Side-chain swaps in a nanobody against dihydroneopterin aldolase

A phenylalanine sits near the end of a helix, with small residues beside it and charged ones all around. It marks our site on dihydroneopterin aldolase from Tepidiphilus, an enzyme of folate biosynthesis. Nothing here is measured: the structures and the binding outcomes are all predictions.

Here is the target: MDSIFIEGLRVEARVGVYAREQVAPQSLTIDLSLGIPPEAGRGDELATTIDYARVIDRVKEELAGRHFRLLERLGEHLVGMLFAEFDASWVRVKIAKIGVRPEVKNVGILLERRRDVG

And here is the starting nanobody: QVQLQESGGGLVQPGGSLRLSCAASGFIFYDNGMYWVRQAPEKGLEWVSTINGGRDNTYYKDSVKGRFTVSRDNAKNTLYLQMNSLKPEDAAQYYCARFEISYYRGTAKMYRGQGTQVTVSS

Predicted starting complex, target first:
């Protein structure tokens, strides 16, 4: 199964249950993988494949205007947008908070979803 | 039960305008992002526009940006697509859609209506 991937996308987002977390953005790292449909890339045209530059832009736009209490909800929101706006057969999203604890490099969630065709 | 019903399609000349409507029921409308997608004959589904639930931010496929406007009336559970300056390449069956993410099955399912046909010809 072929995929397009984006690793280490740094974004600012409001996430957390504490008041201080809800008023100030936090730095997150996002890794994305989007499954390519079998006919993608035929004819060597950008229009026949997933435009990763637009994926990056849309992810950043979606997070800029919202806040989430849980990383899981943020991840589900992104997955929904990715399936709705891009022709991906499956989506994998990893979201990590950086610097949460001195003994932990990062902590986060990993979501993986397949398009349900019926 | 989720139900979506599109209307407002028809025949229009190039440069003309149409306004599509989508009546929604069976889910909490104002919390959900809603989408317009379209399908031309012998082609796959193509994303056209997004409107978010909370803040009503809107996004468009490049080829329709500036010509199409998506909006919603949360009191009427209705989604709209205003299409101006229509071109022959806009001809398609248009659907409003909602995606449901199932963590239990690990899937994302699209809900859409029967669609409404937009035809652009001289």
């Amino acid at each position: 199964m072929d995929s397009i991937f984006i690793e280490g996308l740094r974004v600012e987002a409001r996430v957390g249950v504490y008041a201080r977390e809800q008023v100030a953005p936090q730095s997150l790292t996002i890794d994305l993988s989007l499954g390519i449909p079998p006919e993608a890339g035929r004819g060597d045209e950008l229009a026949t494949t997933i435009d990763y530059a637009r994926v990056i832009d849309r992810v950043k736009e979606e997070l800029a205007g919202r806040h989430f209490r849980l990383l899981e909800r943020l991840g589900e929101h992104l997955v929904g947008m990715l399936f709705a706006e891009f022709d991906a057969s499956w989506v994998r999203v990893k979201i990590a908070k950086i610097g949460v604890r001195p003994e932990v490099k990062n902590v986060g969630i990993l979501l993986e979803r397949r398009r349900d065709v019926g | 039960q989720v139900q979506l019903q599109e209307s407002g399609g028809g025949l229009v000349q190039p440069g003309g305008s149409l306004r599509l409507s989508c009546a929604a029921s069976g889910f909490i409308f104002y919390d959900n992002g809603m989408y317009w997608v379209r399908q031309a004959p012998e082609k796959g589904l193509e994303w056209v526009s997004t409107i978010n639930g909370g803040r009503d931010n809107t996004y468009y496929k490049d080829s329709v940006k500036g010509r199409f406007t998506v909006s919603r009336d949360n009191a009427k559970n209705t989604l709209y697509l205003q299409m101006n300056s229509l071109k022959p390449e806009d001809a398609a069956q248009y659907y409003c859609a909602r995606f449901e993410i199932s963590y239990y099955r690990g899937t994302a399912k699209m809900y859409r209506g029967q669609g409404t046909q937009v035809t652009v010809s001289s």

Numbering runs sequentially along each chain and follows no antibody convention. The nanobody's CDR3 loop covers the target's Phe83 and the strand running from Arg113 to Asp116, while CDR2 faces the target's Arg58, Glu61, Glu62 and Glu85. We compare each candidate with the parent sequence, meaning the best design so far.

We begin with G106M in CDR3, and predicted affinity is lower. The binder's Gly106 makes a backbone hydrogen bond with the target's Arg114, whereas the methionine version has no reliably modelled pose. Glycine may allow a backbone shape that this pairing needs, and it stays.

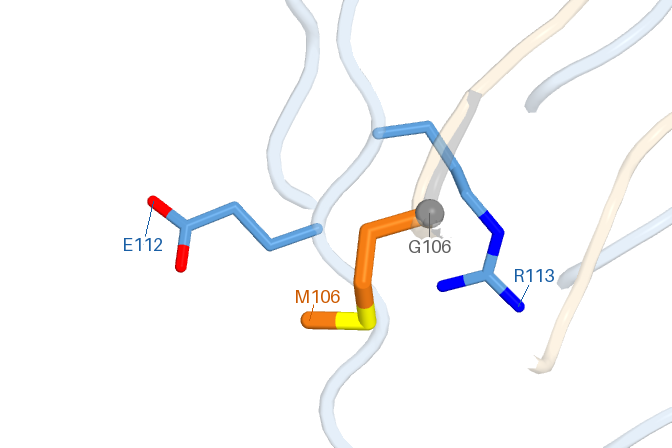
G106M is shown with the old residue in gray, the new side chain in orange, and target residues Glu112 and Arg113 in blue. Here and below, any dashes link polar atoms that lie close in one sampled model; the text counts only contacts that most of the models share.

With T50I in CDR2, predicted binding is sharply reduced. Thr50 hydrogen-bonds to the target's Glu85. Isoleucine has no hydroxyl to offer, and the complex cannot be placed with confidence. A greasy group beside a carboxylate is a plausible cause, and we keep threonine.

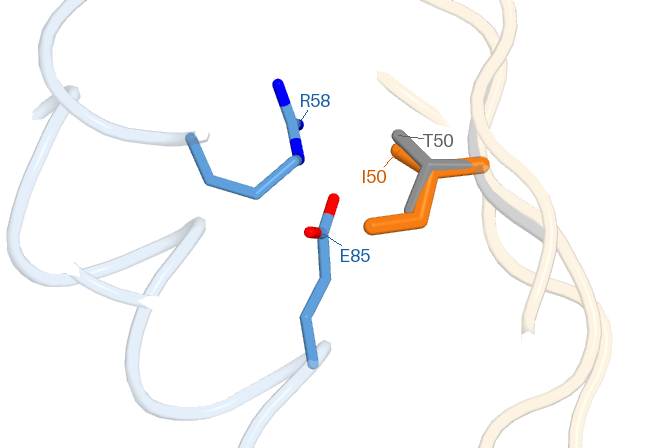
T50I is laid onto the parent's pose beside target residues Arg58 and Glu85.

The CDR3 swap T107S is predicted to be deleterious. Thr107 only grazes the target's Arg113, Arg114 and Asp116, yet removing its methyl group leaves the pose uncertain. Such light contacts do not explain the loss. Threonine remains.

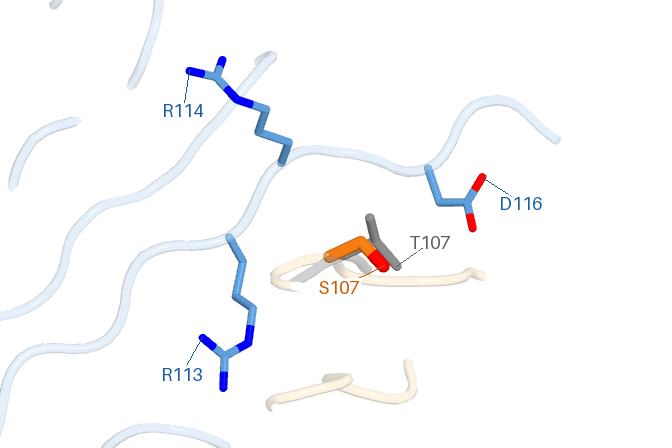
T107S appears with the target's Arg113, Arg114 and Asp116.

For Y59K in CDR2, predicted affinity decreases greatly. The ring of Tyr59 rests against the target's Arg58 and Glu61, and with lysine no dependable pose emerges. Lysine probably gives up a broad packing surface while bringing positive charge toward Arg58. The parent sequence stands.

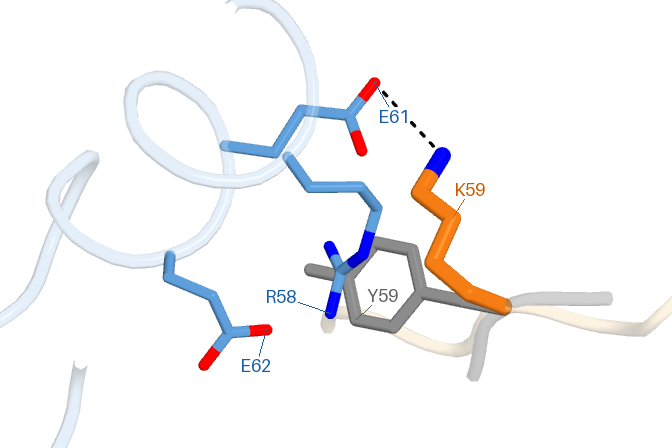
Y59K is drawn among target residues Arg58, Glu61 and Glu62.

A108V, in CDR3, is predicted to impair binding severely. Ala108 lies against the target's Phe83 while its backbone hydrogen-bonds to those of Arg114 and Asp116. The valine candidate has no convincing pose. A backbone held this way may leave little room for a branched side chain, and alanine is retained.

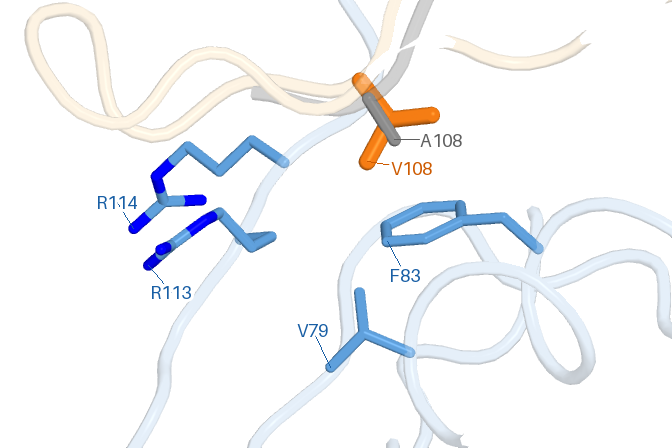
A108V is seen with the target's Val79, Phe83, Arg113 and Arg114.

At the same position, A108K gives much lower predicted affinity. Where alanine touches both helix and strand, lysine yields no trustworthy arrangement. Its long, charged side chain presumably fits poorly beside the target's Phe83, and we set it aside.

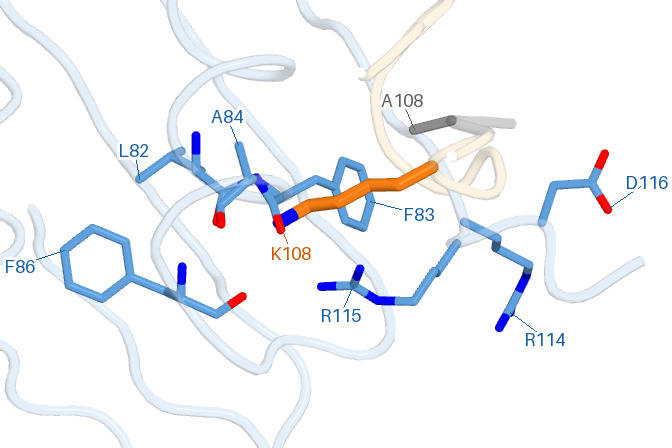
A108K is overlaid on the parent's pose, with target residues including Phe83, Ala84, Arg114 and Asp116.

Back in CDR2, T50A reduces predicted binding. Alanine cannot make threonine's hydrogen bond to the target's Glu85, and the pose is again uncertain. Since both a smaller and a larger nonpolar residue fall short, the hydroxyl probably matters, with isoleucine's bulk perhaps adding to the cost. Thr50 stays.

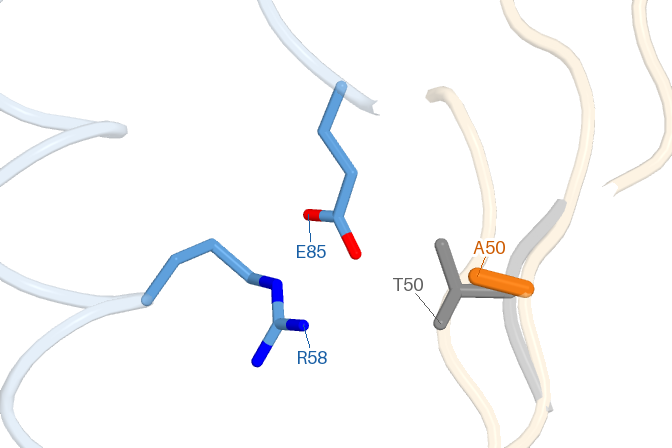
T50A is placed on the parent's pose near the target's Arg58 and Glu85.

With Y103R in CDR3, predicted affinity is much higher. Tyrosine and arginine alike only brush the target's Glu76 and Arg113, so direct contacts do not account for the gain. A positive charge may suit the acidic surface around Glu76, though that is an inference. This candidate becomes the parent sequence.

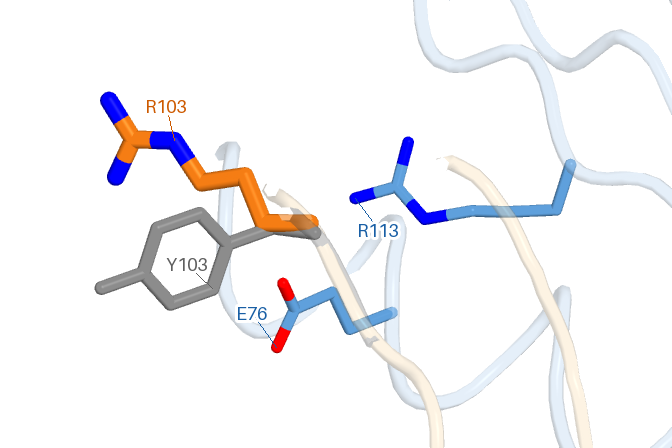
Y103R is shown beside target residues Glu76 and Arg113.

Next door, S102I is predicted to be neutral. Serine lightly touches the target's Arg113, and isoleucine instead skims Asp116. Elsewhere, the binder's Ile101 gains packing against Glu76, while its Arg105 forms a salt bridge and its Thr107 a hydrogen bond with the target's Asp116. Added contacts need not add up to a better design, and serine is kept.

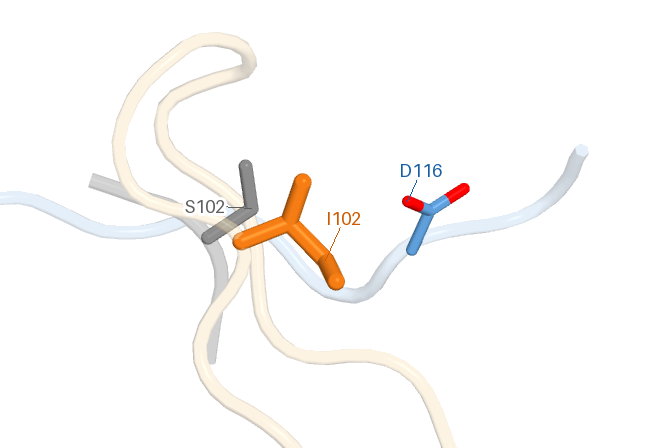
S102I appears alongside the target's Asp116.

For A108L, predicted binding is greatly reduced. Alanine's packing on the target's Phe83 and its backbone pairing give way to an unresolved pose. Leucine is often a good partner for an aromatic ring, so the likely trouble is space. We stay with alanine.

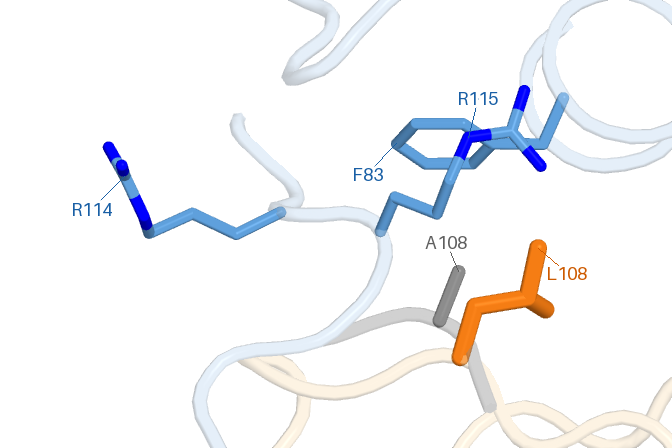
A108L is drawn with target residues Phe83, Arg114 and Arg115.

T107Q is predicted to impair binding. In the current parent sequence, Thr107 leans on the target's Asp116, and glutamine does the same, so the contacts leave the difference unexplained. Threonine's branched shape, which both serine and glutamine lack, may help keep this stretch of CDR3 extended. It holds its place.

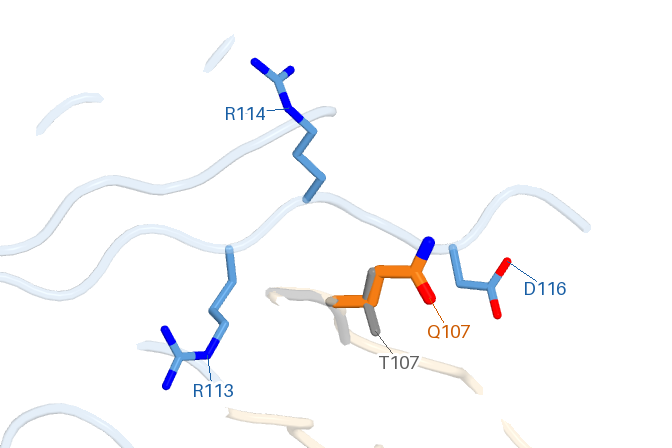
T107Q is viewed against the target's Arg113, Arg114 and Asp116.

In CDR1 we come to G33D, and predicted affinity increases. Glycine has no consistent contact with the target, while aspartate sits near the target's Glu62, a like charge that would ordinarily be unfavorable. The binder's Arg55 also shifts, moving its hydrogen bond from the target's Gly65 backbone to that of Ala64 and settling against the similarly charged Arg66. These contacts offer no clear explanation, although the new carboxylate might offset the positive charge nearby. Asp33 joins Arg103 in the parent sequence.

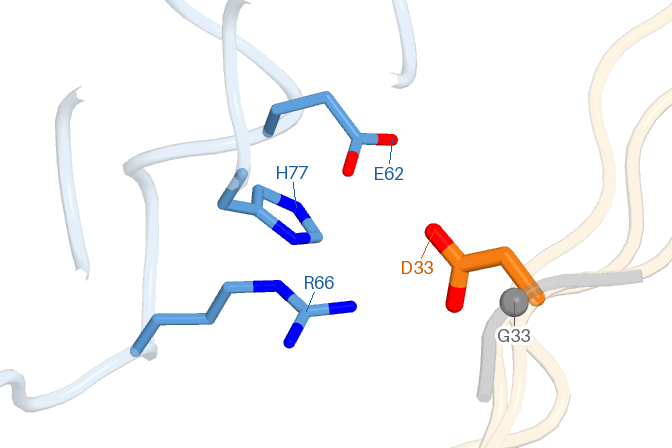
G33D is shown with target residues Glu62, Arg66 and His77.

After R55N in CDR2, predicted binding is essentially unchanged. Arginine bonds to the target's Ala64 backbone and lies against Arg66, whereas asparagine hardly reaches Gly65 and Arg66. The binder's Arg103 also loses packing against the target's Glu72. Relief of charge repulsion may balance the lost contacts, and Arg55 is carried on.

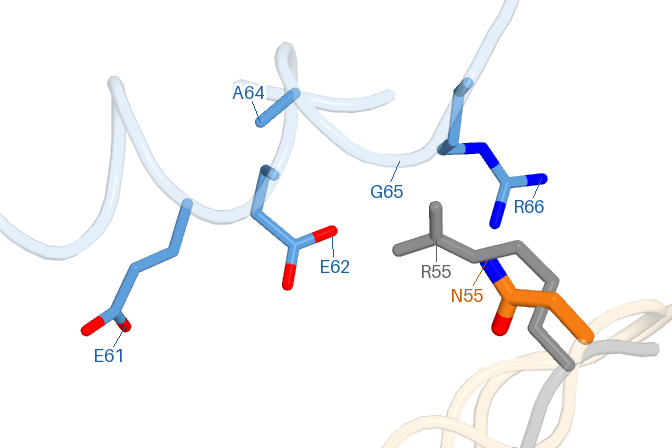
R55N appears near the target's Glu61, Glu62, Ala64, Gly65 and Arg66.

The CDR3 swap F99M is predicted to be beneficial. Phe99 contacts the target's Phe83 and Ala84, and methionine keeps both while also reaching Gly80. A flexible hydrophobic chain may follow this helix surface more closely than a rigid ring. The binder's Arg55 meanwhile loses its contacts with the target's Ala64 and Arg66, including the close approach of like charges. Met99 enters the parent sequence.

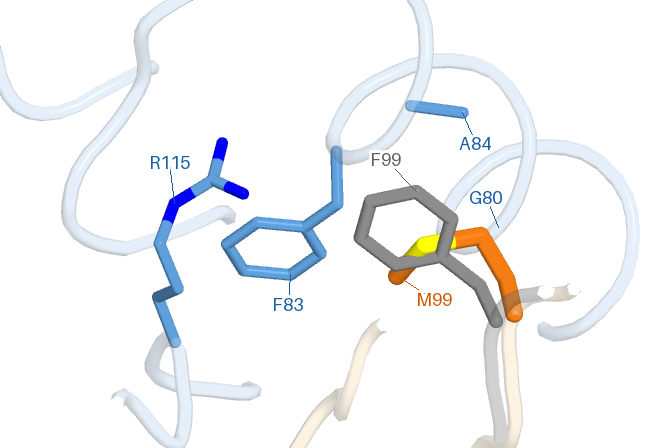
F99M is drawn beside target residues Gly80, Phe83, Ala84 and Arg115.

I101V leaves predicted affinity about the same. Ile101 covers the target's Val79, Gly80 and Arg113, and valine exchanges the Gly80 contact for one with Glu76. Either branched hydrophobic residue seems to serve at this CDR3 position, and isoleucine remains.

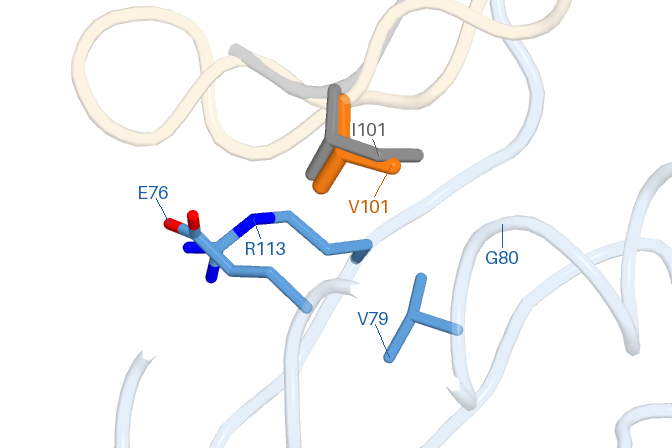
I101V is seen among the target's Glu76, Val79, Gly80 and Arg113.

With A108N, predicted affinity decreases steeply. The packing on the target's Phe83 and the backbone bonds to Arg114 and Asp116 disappear, leaving only glancing contact with Val79, Gly80, Arg113 and Asp116. The binder's Ile101 also loses its hold on Val79, Gly80 and Arg113. The larger, polar side chain appears to displace more of the loop than its own position, and the swap is dropped.

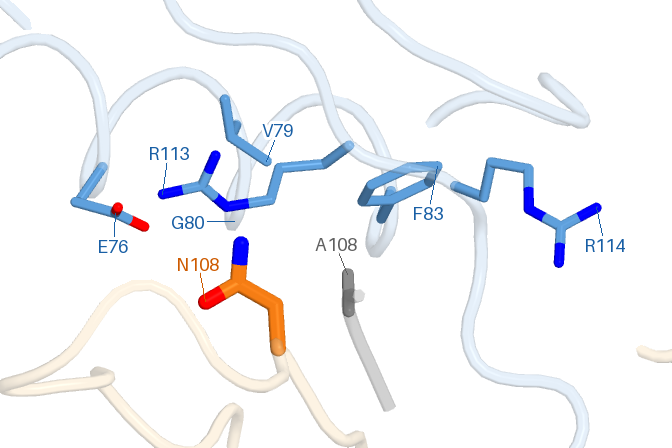
A108N is shown with target residues Glu76, Val79, Gly80, Phe83, Arg113 and Arg114.

Y59W, in CDR2, is predicted to be deleterious. Tryptophan preserves tyrosine's packing against the target's Arg58 and Glu61 and adds a hydrogen bond to Glu61. However, the binder's Asn52 loses its hydrogen bond to the target's Glu62. The bigger ring may disturb the seating of its neighbors, and we keep Tyr59.

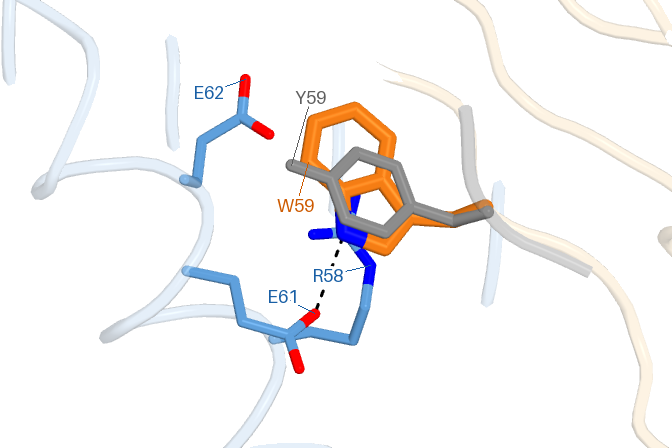
Y59W is viewed with the target's Arg58, Glu61 and Glu62.

For A108Q, predicted affinity is lower. Glutamine retains the contact with the target's Phe83 and the backbone bonds to Arg114 and Asp116, which may be why it costs less than the other swaps here. Even so, the binder's Ile101 comes away from the target's Val79 and Gly80, suggesting that the extra bulk is accommodated at a neighbor's expense. Alanine stays.

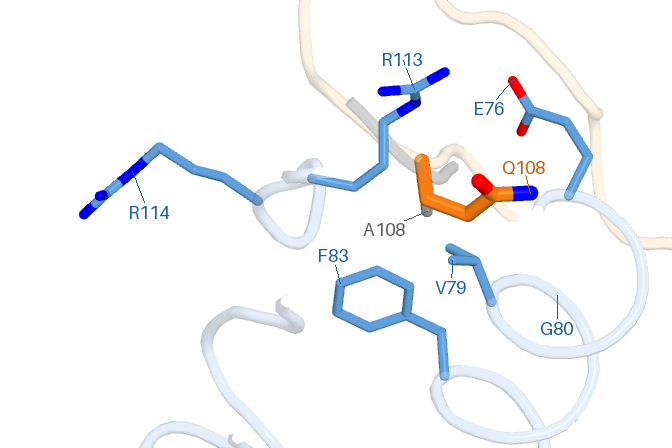
A108Q appears with target residues Glu76, Val79, Gly80, Phe83, Arg113 and Arg114.

The best design overall carries G33D/F99M/Y103R. Its predicted affinity is much higher than that of the starting nanobody, and its interface is modelled with confidence. In this complex, Asp33 forms a salt bridge with the target's Arg66 while remaining close to Glu62.

Here is its sequence: QVQLQESGGGLVQPGGSLRLSCAASGFIFYDNDMYWVRQAPEKGLEWVSTINGGRDNTYYKDSVKGRFTVSRDNAKNTLYLQMNSLKPEDAAQYYCARMEISRYRGTAKMYRGQGTQVTVSS

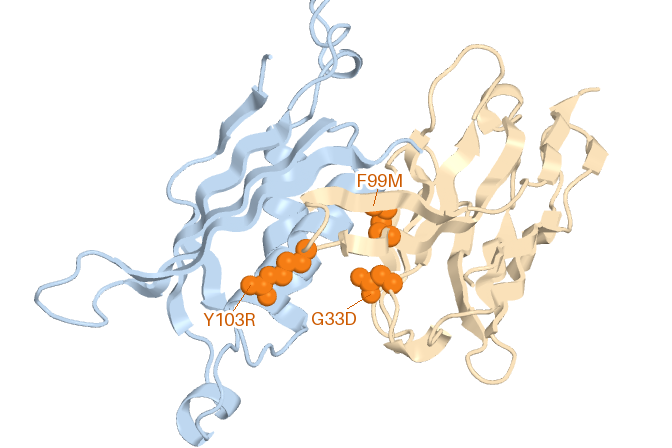
The whole final complex shows the target in pale blue and the binder in pale orange, with the side chains changed by G33D/F99M/Y103R as orange spheres.

So what does this target want from a binder? The predictions favor a CDR3 that pairs its backbone with the target's Arg114 and Asp116, using glycine at binder position 106, threonine at 107, and a small alanine at 108 tucked against Phe83. For the target's helix from Val79 to Ala84, they favor hydrophobic cover, with flexible methionine at binder position 99 and isoleucine or valine at 101.

On the polar side, the predictions favor the binder's Thr50 hydroxyl for Glu85 and its Tyr59 ring across Arg58 and Glu61, with Asn52 left able to bond to Glu62. They also prefer aspartate at binder position 33 and, strongly, arginine at 103, although the reason for the latter is uncertain. Binder positions 55 and 102 tolerate the swaps tried. The changes to avoid, on these predictions, are a nonpolar residue at 50, lysine or tryptophan at 59, methionine at 106, serine or glutamine at 107, and above all a side chain larger than alanine at 108.